The starting design is an antibody Fv that sits against helices and an adjoining loop of its target, a DUF2764 domain-containing protein.

Target sequence: MYYALIASLPHLTLEKEPQISADSFREACRSTVSADEYDVLNALLQGSVKHPSTHSFAQRWFGAETQLRNAVATQRAQARGVDVKTFIRPHTGFLGWIETHVQEAFVADNPAEQERILDGARWQLAEDFIREDTFGFAKLAAYAVQLRLATRWNRMDDNTGRENLEKTITLNTESEAAAVN

Starting design: VH: EVQLVQSGAEVKKPGASVKVSCKASGYFSSLPSIHWVRQAPGQGLEWIGGILVLFKVAKYRQKFQGRVTMTADTSTSTVYMELSSLRSEDTAVYYCARLVKPSSDESTFFTLGVWGQGTLVTVSS VL: DVQVTQSPSSLSASVGDRVTITCRSSQSLLYLGIFNLLSWYLHKPGKAPQLLIYEASNRASGVPDRFSGSGSGTDFTLTISSLQPEDFATYYCMQLVQSPITFGQGTKVEIK

The predicted pose of the binder on its target:
């Protein structure tokens, strides 16, 4: 239980500049969580595609992020008339909710707006994956994800957002062609 | 679970505009989208368009493009559909509907599972 | 656009009858090769449409087990095993595979 640590963390909203930096969050966690937990939090803060973990939040999060990236790749391939099957990455779990929100993100024509909608979906997934662990590791892990998203949201512009989304789709397709760890 | 309550019936003349409201109980930034569907007398259900409420991004069926505008006010949990340049064939009951997950199974896709009571719009020539 | 066509347009039936309504789609409603994104609705004048069936075959919460859905790909069926007085209504199929969302033209079930 991390009640004191969690109570000390500033409230986050997606639209507002965070009152805490990623480095400050790392320092607040370093002396309190286990080494394995710290490694997961750091991977989440960095936006890593995967990280081995036995914690249920992390397993669900990396599965869902991969599903989301696959759905984005599918939307991009569909728009270009290209078969995406060789670029889809395996993942655990399946959330119908992700498919709906990715489809809705691509209703918007503006790439920056697409990325904002996708980050909104990621925010909500992190919140949902806390489940009942509101004073435990899942809350810290969700906070790490949400801190990354809020930081990115307040620095985003239309051109940068478009470039990031395109890079993510390209990396997904290239990562599928490379050996899996 | 979530209720959608629409504004009351409207009577309009050809060429006017109508703005129908749809208020959601428990409406928050996490609501995926609100869709509008109409039924003209003697006709079936026809999708008009939908709006992603948090982002205020709308998409319309092509036949309504240019005449319909969908907006949202998150502070009041209310979505609006405005239809302009009304014609007699726009006489219909207008429904708002919400994409919801129809079961607790996380793999289930969302569908139009929660509907407002409908708003009759009459365009008299 | 994906078109969905219902058959019949109308039918007359008595309480206790078995009723079958079909819906045919102009293209496959299979998403990711396994999810049939078709819903069935019941609609009465003056009331909101009511979701009966989602993903072709699953009953929505609170829907009686006399309603069943079947089919895959392009051909779908709604069956009412024993018609009740409250089941006289117009029934619609709806596809959610791609925008625009489209409904069948409806099947009116009338009392004989």
């Amino acid at each position: 239980m991390y009640y004191a640590l969690i109570a000390s963390l500033p409230h986050l909203t997606l639209e507002k500049e965070p009152q805490i930096s990623a480095d400050s969050f790392r320092e607040a966690c370093r002396s309190t969580v286990s080494a394995d937990e710290y490694d997961v939090l750091n991977a989440l803060l960095q936006g890593s595609v995967k990280h081995p973990s036995t914690h249920s939040f992390a397993q669900r999060w990396f599965g869902a992020e991969t599903q989301l990236r696959n759905a984005v790749a599918t939307q991009r391939a569909q728009a270009r008339g290209v078969d995406v099957k060789t670029f889809i990455r395996p993942h655990t779990g399946f959330l119908g909710w992700i498919e709906t929100h990715v489809q809705e993100a691509f209703v918007a024509d503006n790439p920056a707006e697409q990325e904002r909608i996708l980050d909104g979906a990621r925010w909500q997934l992190a919140e949902d994956f806390i489940r009942e662990d509101t004073f435990g590791f899942a809350k810290l892990a969700a906070y790490a994800v949400q801190l990354r998203l809020a930081t990115r949201w307040n620095r985003m512009d239309d051109n940068t957002g478009r470039e990031n989304l395109e890079k993510t789709i390209t990396l997904n397709t290239e990562s599928e062609a490379a050996a899996v760890n | 679970e979530v209720q959608l309550v629409q504004s009351g019936a409207e009577v309009k003349k050809p060429g006017a505009s109508v703005k129908v409201s749809c208020k959601a109980s428990g409406y928050f930034s996490s609501l995926p989208s609100i869709h509008w569907v109409r039924q003209a007398p003697g006709q079936g259900l026809e999708w008009i368009g939908g709006i992603l409420v948090l982002f205020k991004v709308a998409k319309y069926r092509q036949k309504f493009q240019g005449r319909v505008t969908m907006t949202a006010d998150t502070s009041t949990s209310t979505v609006y559909m405005e239809l302009s340049s009304l014609r007699s064939e726009d006489t219909a009951v207008y429904y708002c509907a919400r994409l919801v997950k129809p079961s607790s199974d996380e793999s289930t896709f969302f569908t139009l599972g929660v509907w407002g009571q409908g708003t009759l719009v009459t365009v008299s020539s | 656009d994906v078109q969905v066509t219902q058959s019949p347009s109308s039918l007359s039936a008595s309480v206790g009858d078995r009723v079958t309504i079909t819906c045919r789609s102009s293209q496959s409603l299979l998403y990711l090769g396994i999810f049939n994104l078709l819903s069935w609705y019941l609609h009465k004048p003056g009331k909101a449409p009511q979701l009966l069936i989602y993903e072709a075959s699953n009953r929505a919460s609170g829907v009686p087990d006399r309603f069943s859905g079947s089919g895959s790909g392009t051909d779908f069926t709604l069956t009412i095993s024993s018609l009740q007085p409250e089941d006289f209504a117009t029934y619609y199929c709806m596809q959610l595979v791609q925008s625009p969302i489209t409904f069948g033209q409806g099947t009116k079930v009338e009392i004989k």

Numbering runs sequentially along each chain, and residues not marked heavy-chain or light-chain belong to the target. CDR-H1 meets target His101 and Glu104, while CDR-H2 covers a largely hydrophobic patch including Val107, Ile117 and Trp153. CDR-H3 lies along Phe94 to Thr100, with CDR-L1 beside it at Phe94 and Glu99. All structures and outcomes here are predicted by a model, not measured in experiments.

Problem: How does heavy-chain L52I/E106P/S107G, spanning CDR-H2 and CDR-H3, compare with the start, our first incumbent?

Solution: It scores far below. In the incumbent, heavy-chain Leu52 rests against Glu104 and Ile117, and heavy-chain Glu106 forms a backbone hydrogen bond with Gly96 and a salt bridge with Arg131. The variant cannot be placed reliably. Proline followed by glycine may distort CDR-H3, but no single change can be blamed.

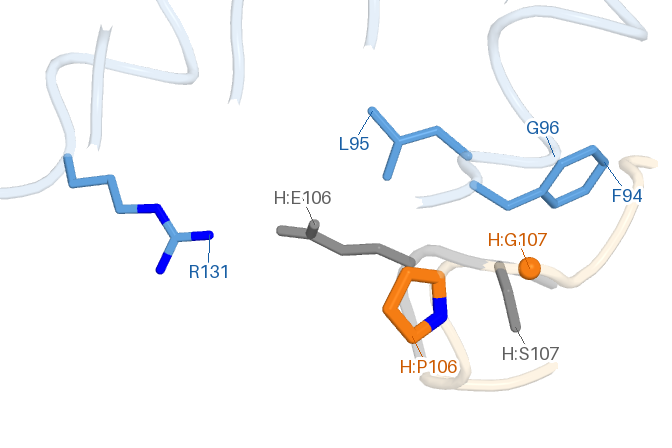
Heavy-chain E106P/S107G near target Phe94, Leu95, Gly96 and Arg131, with old side chains gray, new ones orange and target residues blue. Dashes in these pictures mark polar contacts in a single prediction; the discussion ignores those that don't recur across predictions.

Problem: What comes of heavy-chain P32S/L52R with light-chain F35Y?

Solution: The combination is predicted to be very damaging, and its placement is uncertain. The replaced residues touch His101 from CDR-H1, Glu104 and Ile117 from CDR-H2, and Phe94 from CDR-L1. Putting a charged arginine beside hydrophobic Ile117 is one possible cause.

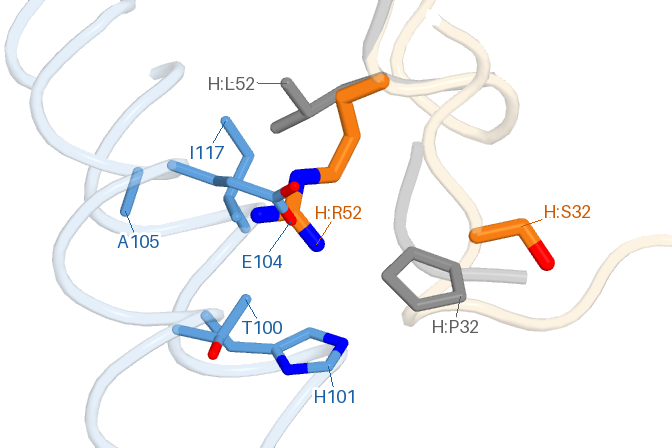
Heavy-chain P32S/L52R, overlaid on the incumbent's pose, near target His101, Glu104 and Ile117.

Problem: What does heavy-chain E106F do alone?

Solution: It is expected to hurt badly. The glutamate contacts Leu95, Gly96 and Arg131, whereas with phenylalanine no dependable arrangement emerges. A bulky, uncharged ring probably suits this partly polar spot poorly.

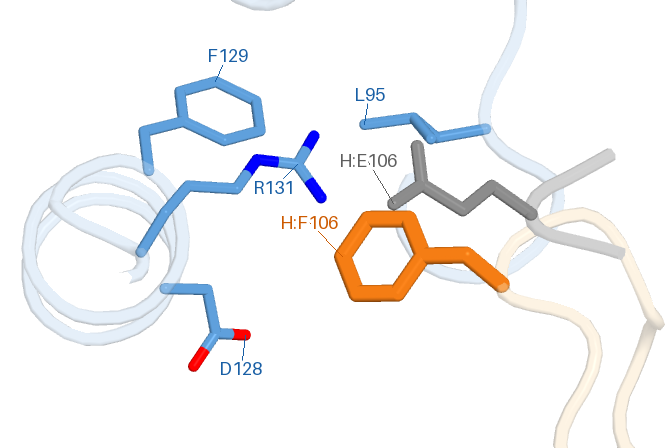
Heavy-chain E106F near target Leu95, Asp128, Phe129 and Arg131.

Problem: How does heavy-chain F110P, in CDR-H3, fare?

Solution: It scores far above the start and becomes the incumbent. Proline lies against Trp97 and Thr100, as phenylalanine does, but heavy-chain Leu31 now reaches Trp97 and heavy-chain Leu52 reaches His101. The smaller, more rigid residue may let neighboring loops settle closer to the helix.

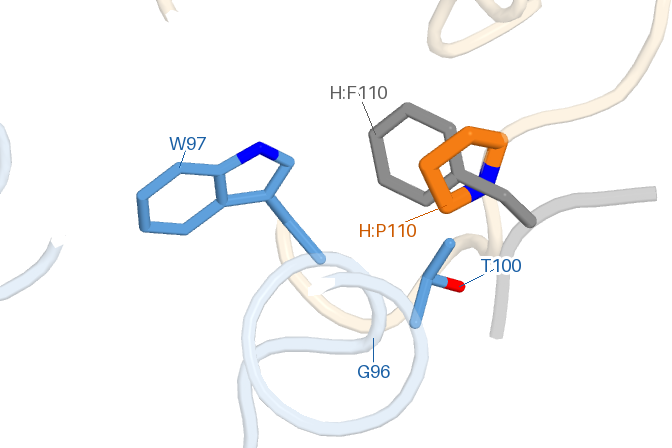
Heavy-chain F110P beside target Gly96, Trp97 and Thr100.

Problem: What is the effect of heavy-chain L54Y with light-chain I101Y?

Solution: The pair is predicted to strengthen binding and is carried forward. Neither original residue has a consistent target contact. The CDR-H2 tyrosine reaches Glu15 in a target loop, and the CDR-L3 tyrosine grazes Thr100 and Gln103. Light-chain Val97 gains a backbone hydrogen bond to Gln103, while heavy-chain Leu52 leaves His101. The longer side chains plausibly widen the interface, though their separate contributions are unknown.

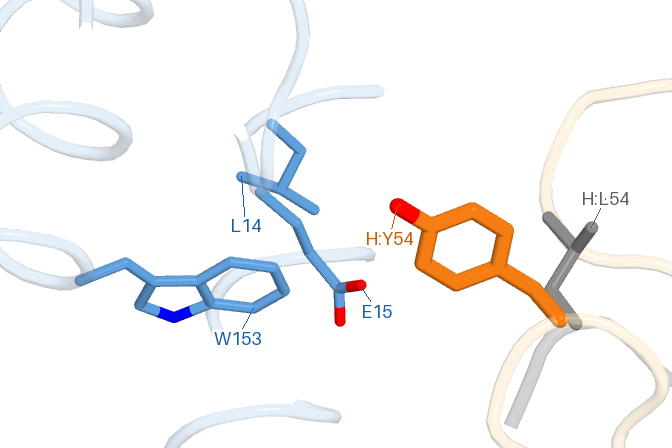
Heavy-chain L54Y near target Leu14, Glu15 and Trp153.

Problem: Where does heavy-chain S33G/L99I, in CDR-H1 and CDR-H3, rank?

Solution: It scores far below the incumbent. Glycine replaces serine's hydrogen bond to Glu104 with a backbone one, isoleucine sits more firmly against Thr100, and heavy-chain Leu31 loses Gly120. These modest shifts do not explain so large a drop.

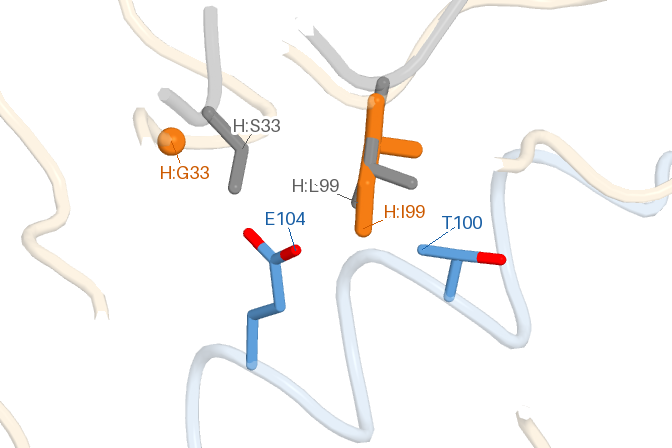
Heavy-chain S33G/L99I beside target Thr100 and Glu104.

Problem: What happens with heavy-chain S29Y/K59L and light-chain Y31H?

Solution: Together they are expected to hurt. Heavy-chain Tyr29 only brushes Gln124, and heavy-chain Leu59 keeps Val107 while adding Glu104. Light-chain His31 retains the hydrogen bond to Glu99 but lacks tyrosine's packing there. That loss may matter, as may the broken links from light-chain Val97 to Gln103 and heavy-chain Leu31 to Gly120.

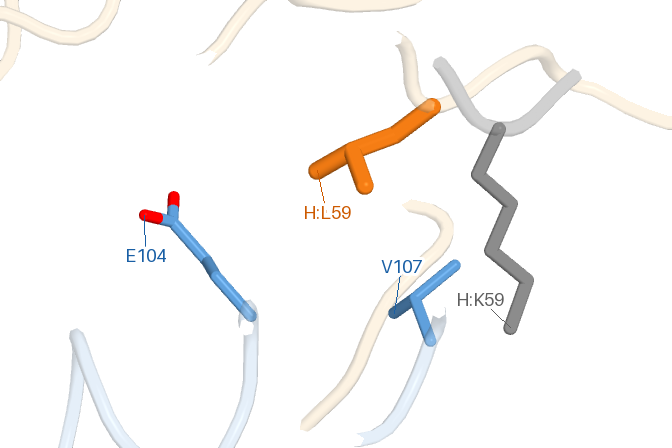
Heavy-chain K59L beside target Glu104 and Val107.

Problem: How does heavy-chain H35R/T108L compare?

Solution: It is predicted to weaken binding. Arginine turns a faint CDR-H1 contact with Glu104 into a salt bridge, while the CDR-H3 leucine, like threonine, only skims Gly96 and Trp97. Heavy-chain Ser107 gains a backbone hydrogen bond with Gly96, and heavy-chain Val57 loses Ala108. Accommodating arginine may cost more than the new bonds return.

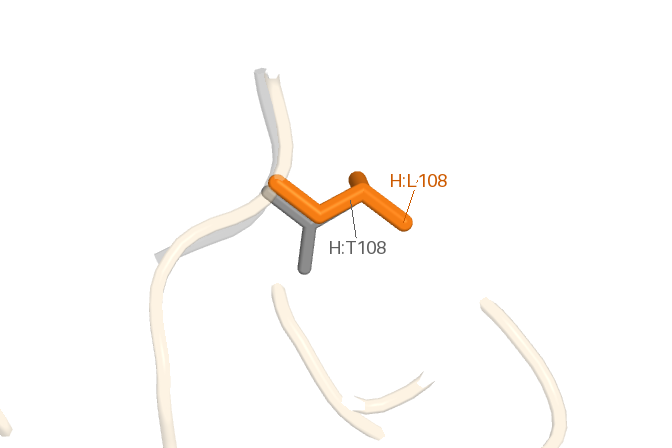
Heavy-chain T108L, with no target residue near enough to draw.

Problem: What follows from heavy-chain S30I/S107E with light-chain S99F?

Solution: This variant is predicted to be advantageous and takes over as incumbent. Heavy-chain Ile30 trades serine's hydrogen bond to Gln124 for packing against Gly120, which heavy-chain Leu31 releases. Heavy-chain Glu107 firms up a faint contact with Phe94. In CDR-L3, phenylalanine covers Glu104 and Val107, where serine merely grazes Gln103. Larger side chains seem to fill spare room, although none can be credited alone.

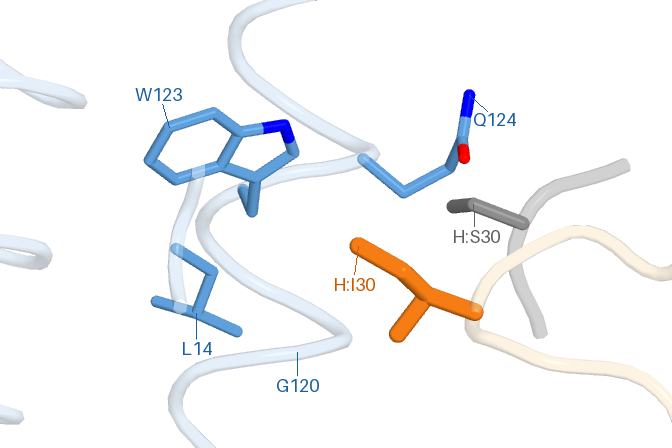
Heavy-chain S30I near target Leu14, Gly120, Trp123 and Gln124.

Problem: What does the charge reversal heavy-chain E107R do?

Solution: It is predicted to be tolerated, without gain, so the incumbent stays. Arginine leans on Phe94 just as glutamate does, although heavy-chain Tyr54 loses its packing against Glu15. The aliphatic stem that both side chains share probably matters more here than charge.

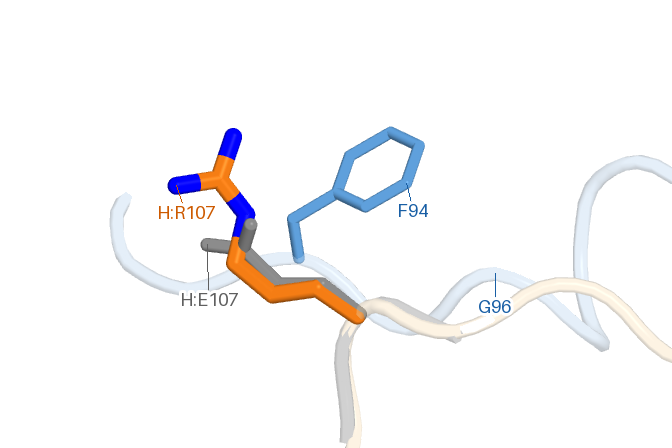
Heavy-chain E107R beside target Phe94 and Gly96.

Problem: How does heavy-chain L52N/Y54D, in CDR-H2, fare?

Solution: Binding is predicted to weaken sharply. Asparagine keeps only a trace of leucine's packing, brushing Ile117 and leaving Glu104. Aspartate loses tyrosine's packing and hydrogen bond with Glu15, and may repel that acid. Heavy-chain Ile30 picks up Gln124, but short polar residues appear ill suited to this surface.

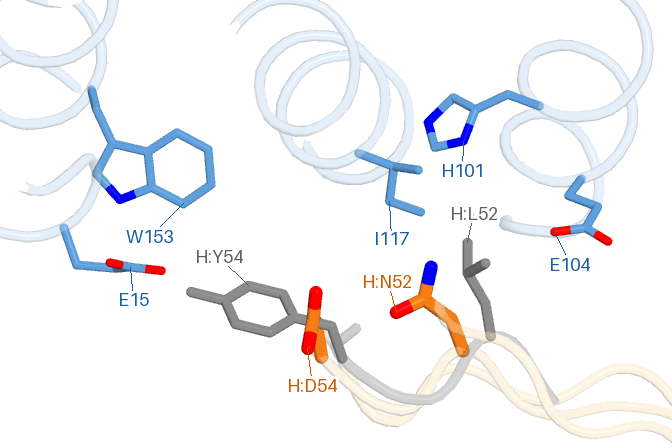
Heavy-chain L52N/Y54D near target Glu15, Glu104, Ile117 and Trp153.

Problem: What about heavy-chain F55A/V57Y, in the same loop?

Solution: It scores below the incumbent. Alanine keeps Ile117 but cannot reach Arg116 or Trp153 as phenylalanine does. The new tyrosine retains valine's partners except Glu113, and heavy-chain Tyr54 gains Leu14 but loses its hydrogen bond to Glu15. A ring added nearby apparently cannot replace the one removed.

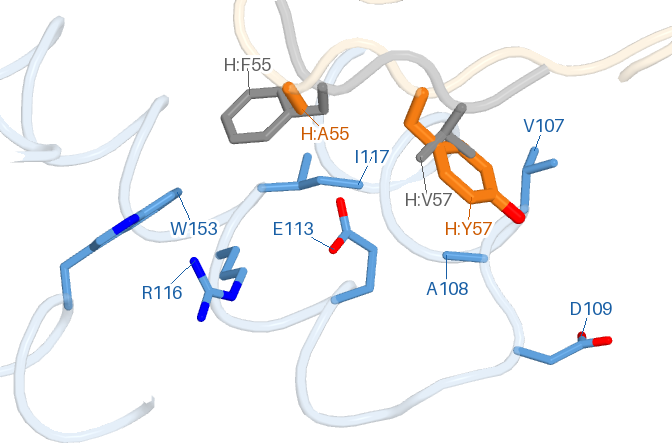
Heavy-chain F55A/V57Y near target Val107, Ala108, Glu113, Arg116, Ile117 and Trp153.

Problem: What is the effect of heavy-chain L31G, in CDR-H1?

Solution: This change is expected to hurt. Leucine nestles among Trp97, His101, Ala121 and Gln124, whereas glycine scarcely reaches His101. Removing the side chain probably leaves a gap between these helical stretches.

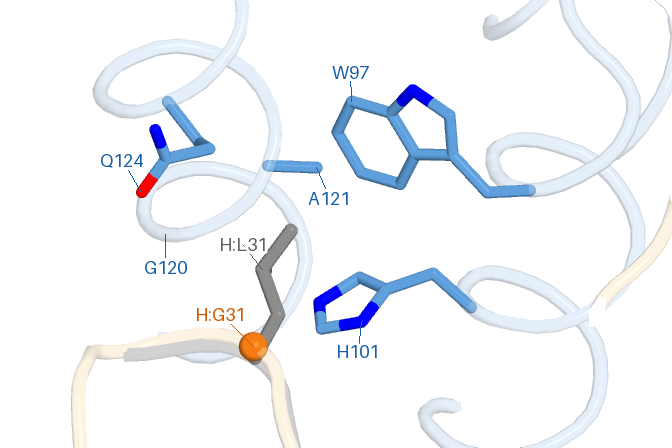
Heavy-chain L31G among target Trp97, His101, Gly120, Ala121 and Gln124.

Problem: Where does heavy-chain E106D rank?

Solution: It scores about level with the incumbent, which is retained. The shorter acid keeps the Leu95 contact and the backbone hydrogen bond with Gly96 but drops the salt bridge to Arg131. That bridge therefore seems dispensable, and its loss alone is unlikely to explain the phenylalanine and proline variants.

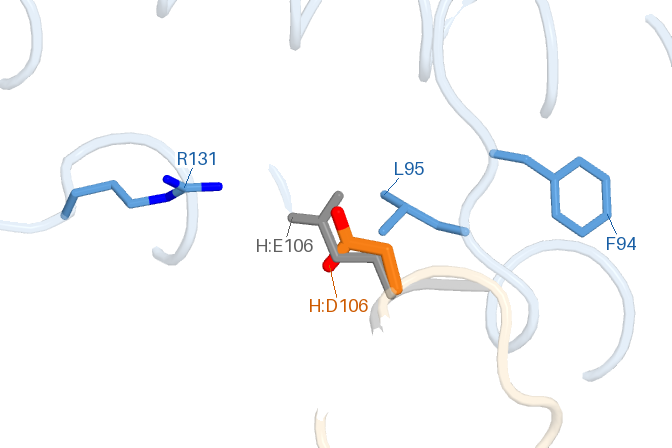
Heavy-chain E106D near target Phe94, Leu95 and Arg131.

Problem: What results from heavy-chain V57F/F109Q with light-chain Q98L?

Solution: The set is predicted to be severely damaging. Heavy-chain Phe57 keeps Val107 and Ala108 but loses Glu113 and Ile117. Heavy-chain Gln109 holds Gly96 but gives up Phe94 and Glu99, and light-chain Leu98 gains only a glancing contact with Gln103. Lost packing in CDR-H2 and CDR-H3 likely outweighs new CDR-H1 contacts with Gly120 and Gln124.

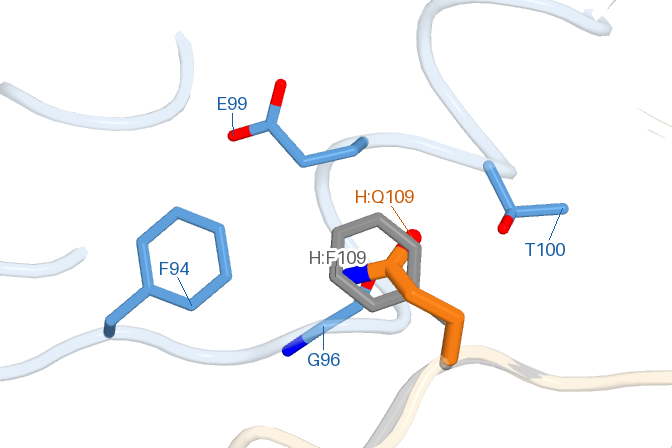
Heavy-chain F109Q near target Phe94, Gly96, Glu99 and Thr100.

The best design overall carries heavy-chain S30I/L54Y/S107E/F110P and light-chain S99F/I101Y. It scores far above the start, and its interface is predicted with confidence.

Final design: VH: EVQLVQSGAEVKKPGASVKVSCKASGYFSILPSIHWVRQAPGQGLEWIGGILVYFKVAKYRQKFQGRVTMTADTSTSTVYMELSSLRSEDTAVYYCARLVKPSSDEETFPTLGVWGQGTLVTVSS VL: DVQVTQSPSSLSASVGDRVTITCRSSQSLLYLGIFNLLSWYLHKPGKAPQLLIYEASNRASGVPDRFSGSGSGTDFTLTISSLQPEDFATYYCMQLVQFPYTFGQGTKVEIK

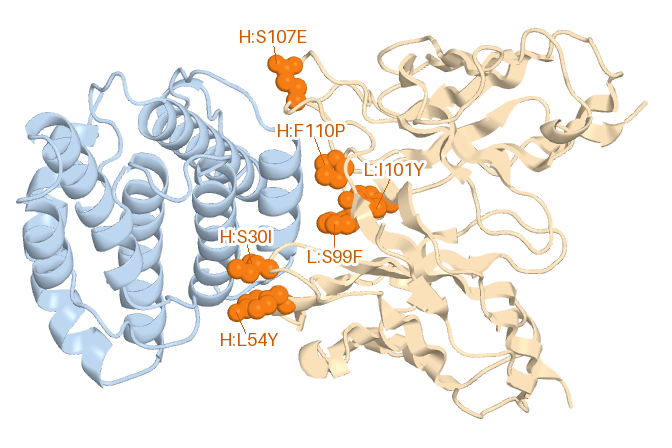
The final complex, with the target pale blue, the binder pale orange and side chains that differ from the start as orange spheres.

Against this target, the predictions favor close packing by side chains of suitable size. The clearest cases are a compact heavy-chain Pro110 against Trp97 and Thr100, and a hydrophobic heavy-chain Leu31 among Trp97, His101 and Ala121. Either acid serves at heavy-chain position 106, whose backbone bonds to Gly96, and a long side chain of either charge serves at heavy-chain position 107, beside Phe94.

Evidence from combined changes is less specific. It favors aliphatic heavy-chain Leu52 and Val57 around Ile117, and aromatic heavy-chain Tyr54, Phe55 and Phe109 against Glu15, Trp153 and Phe94 respectively. It also supports heavy-chain Ile30 at Gly120, heavy-chain Ser33 at Glu104, and light-chain Tyr31, Phe99 and Tyr101 along the helix from Glu99 to Val107.

The predictions disfavor phenylalanine at heavy-chain position 106, and variants that put glycine in the contacting loops or swap hydrophobic packing residues for small or polar ones. An extra salt bridge is no guarantee of stronger predicted binding.